Interviewer: The target is the Tetracyclin repressor-like C-terminal domain-containing protein from Actinomycetes.

Target sequence: MTFPEVSTELRQSLERHRFSLRPQPDARPGEEIVGVVLEDGGETFHAGRVDHHLGLWSAFAVVRNTGLFRLDEMGRHESFEDAVLDVLMSFTYVE

Starting minibinder: SEELFKKLLAEAKRLQDQFEILLSGNGTVEAGAFLFDKEGNLLEQLYAVDENDIDLLISVIKSESSSDTIYIVLDEDKEIIDN

Computed backbone of the complex, before any changes:
Amino acid sequence: MTFPEVSTELRQSLERHRFSLRPQPDARPGEEIVGVVLEDGGETFHAGRVDHHLGLWSAFAVVRNTGLFRLDEMGRHESFEDAVLDVLMSFTYVE
Amino acid sequence: SEELFKKLLAEAKRLQDQFEILLSGNGTVEAGAFLFDKEGNLLEQLYAVDENDIDLLISVIKSESSSDTIYIVLDEDKEIIDN
């Protein structure tokens, strides 16, 4: 599974903060899903995902709230990179 | 309607499968709760990765529900435990 290229600036930022982009294989026909994953200290944390459907990338950020994981839609973007940035700026790191 | 509910149940199961993939084995989904409007649009997804949080999960999704929404709560085997 592939996904759109990101700018050199974003790629370097992802590498610096140990984020990776991981395509998810169980997307419905006409839908693409790319996970935004943080790996820190041998543990993996999931910042969110971006879903491509009908020409838009929807950004979903993981928000931890009182022991529950909420997957909140932050926005819809024509740009894959903008959707990834929205996830990165919106997720709530584990508390 | 029964047909809408069946469609929403199938969608809820798919969403929970996708969240399990996102976790990539770094936790177990003990339950998922899904809120839809009456047109079938997803409004909210909540997940518990600790069985001790299942009652909280149910309480939260119910408190957010109304006569204009449909909610579904699935266990780890994707069987309905509340709706």

Designer: Every structure and change in binding described here is computed, not measured.

Interviewer: What does F19L/E44D/V49G do to the binder?

Designer: Predicted binding is essentially unchanged, so the start remains the working design. Binder Leu19 in helix 1 still rests on target Phe69, and the shorter Asp44 in its second strand keeps the salt bridge to target Arg70. Glycine at binder loop position 49 gives up most of valine's contact with target Phe69, but new packing there by binder Tyr47 may compensate.

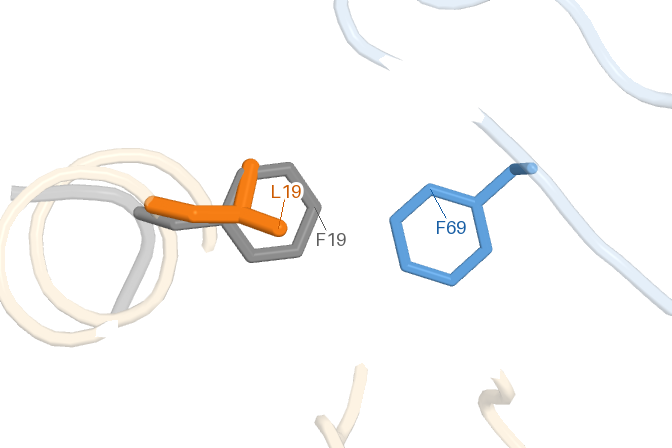
F19L beside target Phe69, with the old side chain gray, the new one orange and the target blue. Throughout, dashed lines are the polar contacts of just the one model drawn; the text goes by what most predictions agree on, which may be fewer bonds.

Interviewer: And R14K/Q18E/E44D/Y47F?

Designer: That variant ranks lower, with no reliable bound structure. Binder Gln18 lies near target Asp26 and Glu31, so a glutamate there might be repelled, though any of the four mutations could contribute.

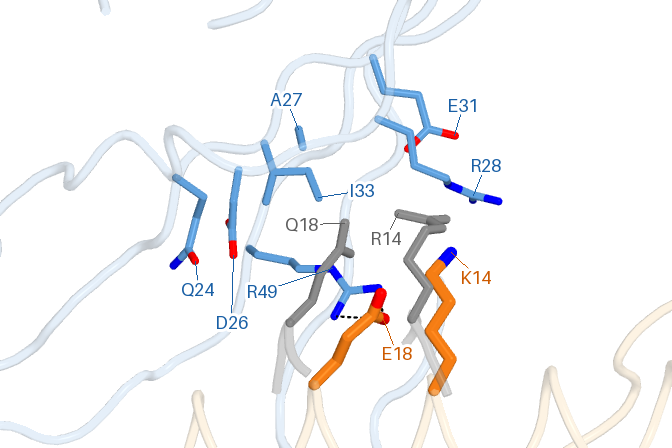
Q18E and R14K near target Asp26, Arg28, Glu31 and Arg49.

Interviewer: How does Q18T/L22Q/Q45D/D53S fare?

Designer: It is expected to hurt, and its placement is uncertain. In the working design, binder Leu22 lies against target His46, and binder Gln45 against target Leu71. More polar side chains may suit those spots poorly.

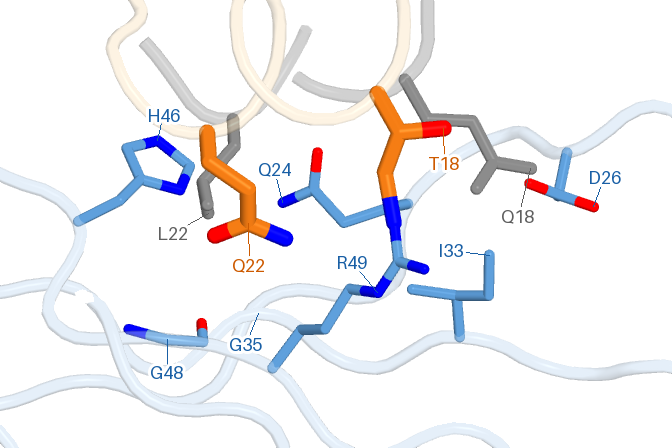
L22Q and Q18T with target Gln24, Ile33, His46 and Gly48.

Interviewer: What about E11T/L22I/E64I?

Designer: Predicted binding is reduced, and the new contacts cannot be trusted. Isoleucine cannot keep the salt bridge from binder Glu64 to target Arg70. At binder position 22 it stays hydrophobic but branches closer to the backbone, which may fit less well against target His46.

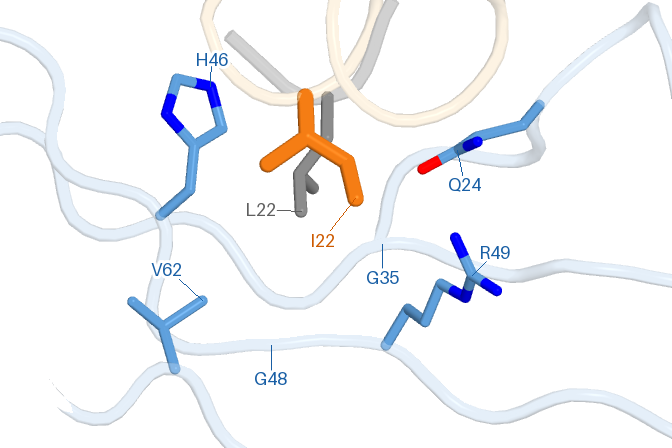
L22I overlaid on the working design's pose, near target His46, Gly48 and Val62.

Interviewer: What happens with R14P/L23R/Y47L/V49E?

Designer: The predicted effect is negative, and no convincing complex emerges. Proline may disrupt binder helix 1. Charges also replace binder Leu23 and Val49, which offer nonpolar surfaces to target His46 and Phe69, respectively.

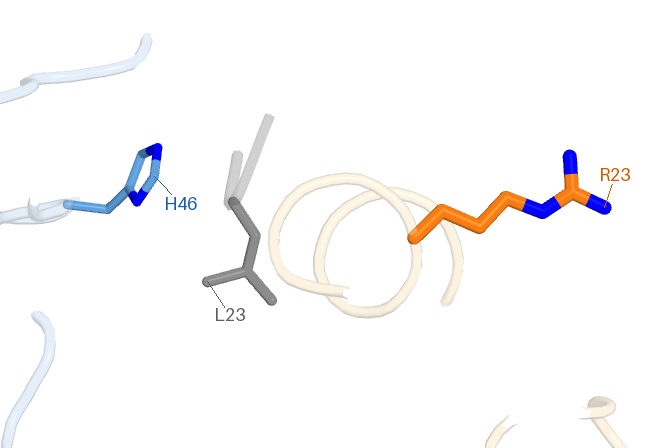
L23R placed on the working design's pose beside target His46.

Interviewer: And I21N/S24K/E44V/V60S?

Designer: It ranks about level and is not carried forward. Binder Asn21 only grazes target Gln24, where isoleucine packs, and binder Ser60 largely lets go of target Leu68. Binder Val44 touches target Arg70 without a salt bridge, while binder Lys24 finds no lasting partner. The lost contacts may be dispensable, or offset by binder Asp53 settling against target Gly67.

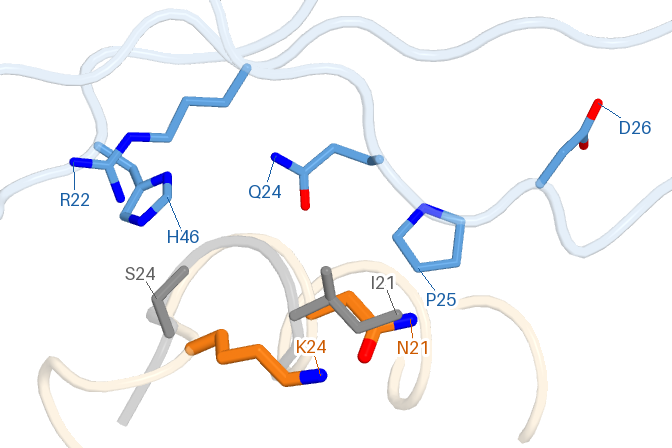
I21N and S24K near target Gln24, Pro25, Asp26 and His46.

Interviewer: Where does F19D/L46P/Y47E land?

Designer: It ranks lower, without a dependable pose. Binder strand 2 pairs with the target through backbone hydrogen bonds, from its Gln45 to target Leu71 and its Tyr47 to target Phe69. A proline between them could distort that pairing, and aspartate is a poor substitute for binder Phe19 against target Phe69.

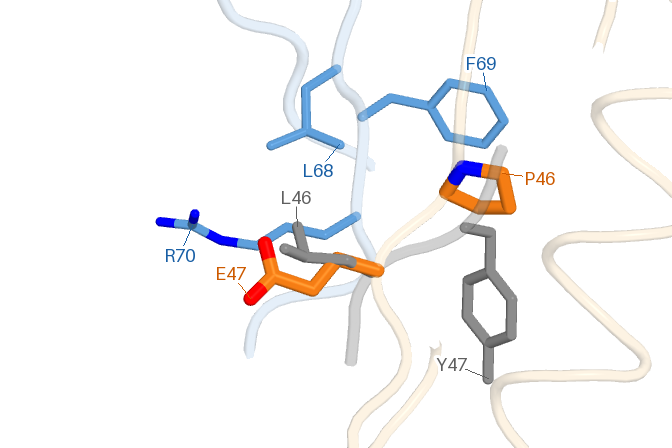
Y47E and L46P alongside target Leu68, Phe69 and Arg70.

Interviewer: What does L22K/L57A/E64K give?

Designer: Reduced predicted binding, with the geometry unresolved. Lysine at binder position 64 could repel target Arg70, which glutamate attracts. The other mutations remove the binder leucines resting on target His46 and Leu68, so the cause may be shared.

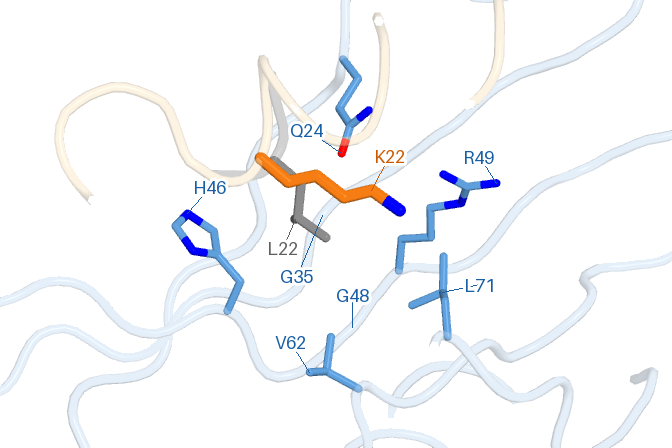
L22K superimposed on the working design's pose, near target His46, Gly48 and Arg49.

Interviewer: How about I21V/Y47R/V49S?

Designer: This is expected to hurt, though there is no trustworthy structure to show why. Smaller side chains may weaken the packing of binder position 21 on target Gln24 and Asp26, and of binder position 49 on target Phe69. Binder Tyr47 bonds through its backbone, so arginine's effect is hard to read.

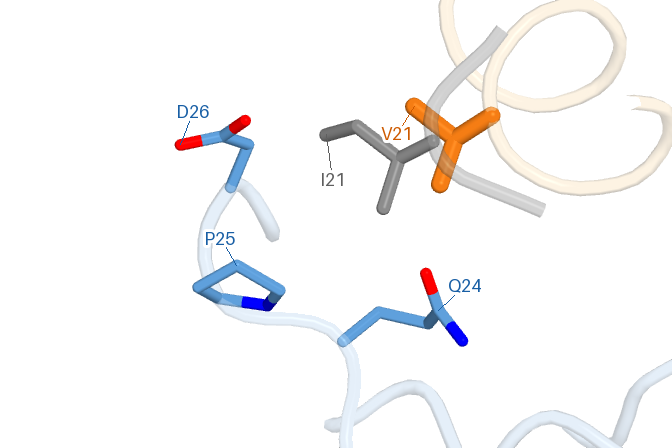
I21V beside target Gln24, Pro25 and Asp26.

Interviewer: And L23M/S24H/N26A/L56K?

Designer: The modelled interaction gets stronger, and this becomes the working design. Binder Met23 loses leucine's backbone hydrogen bond to target His46, but its flexible side chain reaches both that ring and target Phe69. In helix 2, binder Lys56 still lies along target Leu68 and trades packing on target Thr66 for a hydrogen bond to its backbone. Lysine's nonpolar stem and charged tip plausibly suit that double role.

Binder Leu22 also gains contact with target Gly48, while binder Ala26 mostly releases target Thr44 and binder His24 has no stable partner. No single mutation can take the credit.

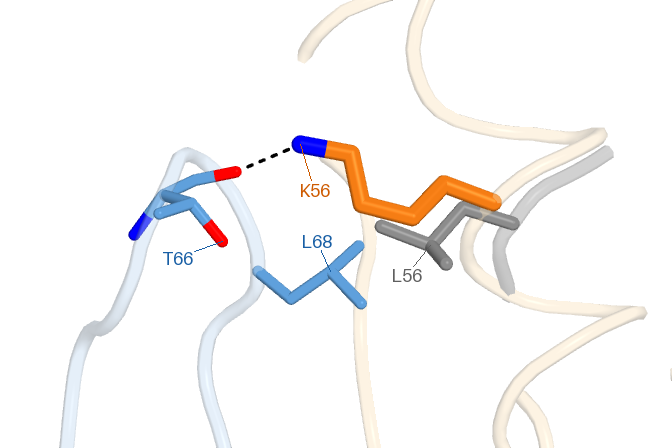
L56K with target Thr66 and Leu68.

Interviewer: From there, what does E2K/I21N/E44M/V49A do?

Designer: Its predicted effect is negative. Binder Asn21 gains a hydrogen bond to target Asp26 but gives up isoleucine's packing on target Gln24 and Pro25. Binder Met44 and Ala49 only brush target Arg70 and Phe69, binder Leu22 leaves target Gly48, and binder position 2 stays uninvolved. Since I21N also appears in a neutral variant, the combined loss of packing is a likelier cause than that mutation alone.

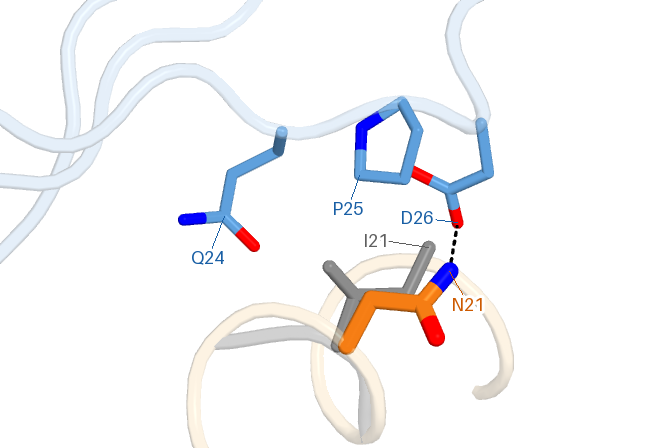
I21N next to target Gln24, Pro25 and Asp26.

Interviewer: What about D17R/V49A/E79N?

Designer: Predicted binding is greatly improved, and all three mutations join the working design. Binder Asp17 has no steady partner, whereas arginine there forms a salt bridge with target Asp26, plausibly helped by both its charge and its reach. Binder Ala49 loses most of the contact with target Phe69, and binder position 79 stays out of the interface. The bridge is the most visible explanation, although no variant isolates it.

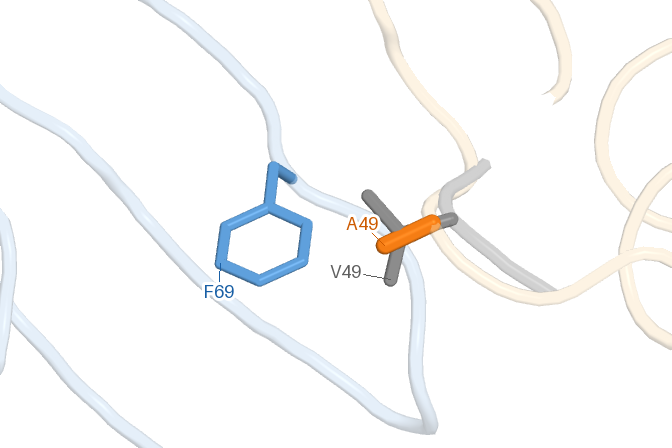
V49A beside target Phe69.

Interviewer: How does R17K/L46Y/E64Y compare?

Designer: It ranks far lower. Binder Lys17 keeps the bridge to target Asp26, and binder position 64 now has no steady contact with either side chain. Binder Leu46 spans target Leu68 and Arg70, while the bulkier tyrosine meets only the arginine, though binder Val60 picks up the leucine. These modest shifts do not explain so large a drop.

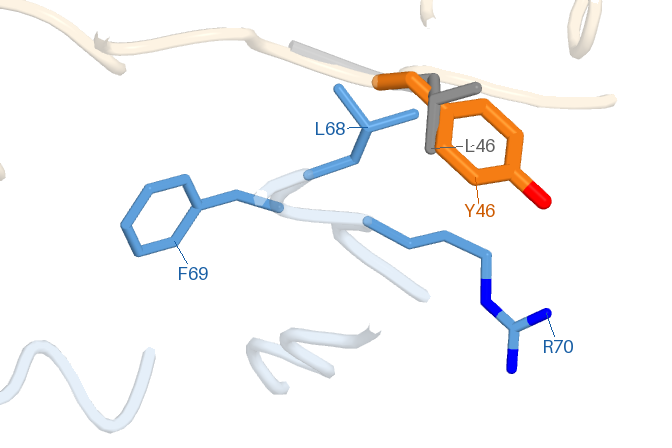
L46Y near target Leu68, Phe69 and Arg70.

Interviewer: And I21M/L22N/M23S?

Designer: The modelled interaction gets weaker. Binder Asn22 hydrogen-bonds to target Gln24 and His46 and trades contact with target Gly48 for Val37. But binder Ser23 hardly reaches target His46 and loses target Phe69, and binder Met21 keeps only target Pro25. Binder Gln18 also loses its bonds to target Gln24 and its packing on target Ile33. The gains, including new contacts from binder Arg14 and Phe19, apparently fall short of the losses.

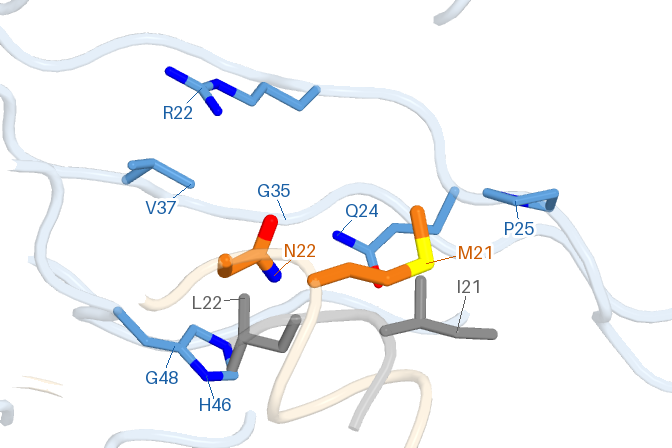
L22N and I21M with target Gln24, Pro25, Val37 and His46.

Interviewer: What comes of L15G/M23L/S63E/N79E?

Designer: It is expected to hurt badly, and no credible bound arrangement appears. Leucine may give up binder Met23's reach to target Phe69, but the starting design docks with leucine there. Glycine at binder position 15 may therefore contribute by destabilizing helix 1, even though the leucine it replaces only skims target Arg49.

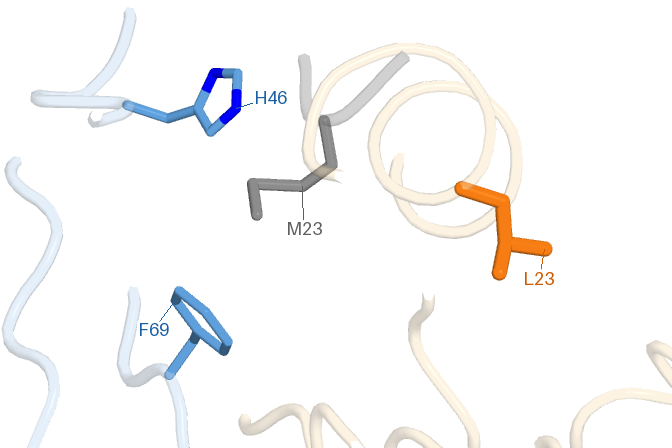
M23L overlaid on the working design's pose, with target His46 and Phe69.

Interviewer: And R14Q/M23F/E44Y?

Designer: Predicted binding is sharply reduced. Binder Gln14 removes a positive charge beside target Arg28, and binder Phe23 still touches target His46 and Phe69. Binder Tyr44 loses the salt bridge to target Arg70, but so does an earlier neutral variant. Perhaps more telling, binder Gln18 loses hydrogen bonds to target Gln24, Pro25 and Asp26, suggesting that helix 1 sits differently.

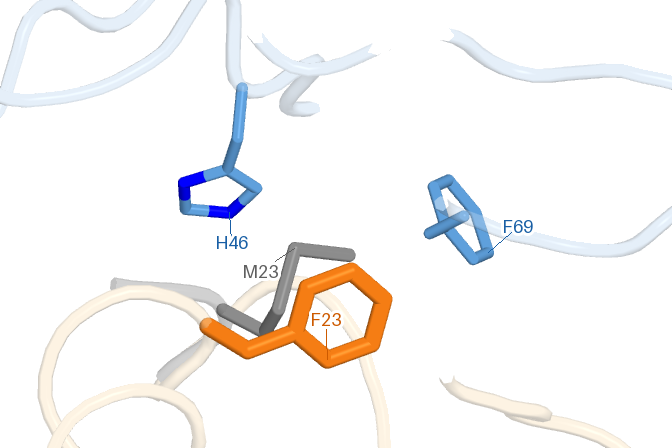
M23F beside target His46 and Phe69.

Interviewer: Which design comes out best overall?

Designer: The one carrying D17R/L23M/S24H/N26A/V49A/L56K/E79N. It ranks far higher than the start, and its interface is confidently predicted.

Final sequence: SEELFKKLLAEAKRLQRQFEILMHGAGTVEAGAFLFDKEGNLLEQLYAADENDIDKLISVIKSESSSDTIYIVLDEDKNIIDN

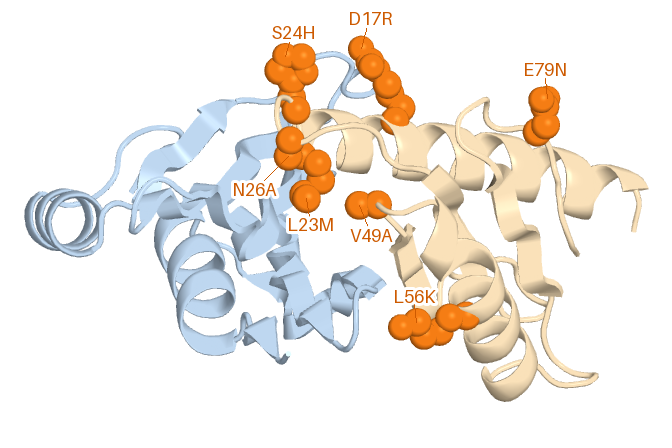
The final complex, with the target pale blue, the binder pale orange and side chains that differ from the start as orange spheres.

Interviewer: What does this target want from a binder?

Designer: The predictions favor a binder strand whose backbone at positions 45 and 47 pairs with target Leu71 and Phe69. Nearby, binder Leu46 and Leu57 cover target Leu68, and binder Lys56 adds a hydrogen bond to the backbone of target Thr66.

On helix 1, they favor hydrophobic side chains: binder Phe19, Leu22 and Met23 over target His46 and Phe69, and binder Ile21 against target Gln24 and Pro25. That target loop also takes polar partners, with binder Arg17 bridging to target Asp26 and binder Gln18 bonding along target residues 24 to 26. Binder Glu11 and Glu44 pair with target Arg28 and Arg70, although the latter bridge seems replaceable, as does bulk at binder position 49.

The predictions disfavor proline or glycine within helix 1, proline in the pairing strand, and charged or small polar residues at binder positions 19, 22 and 23. Aromatic replacements at binder positions 23 and 46 also accompany large drops. Because every variant combines mutations, these preferences remain inferences.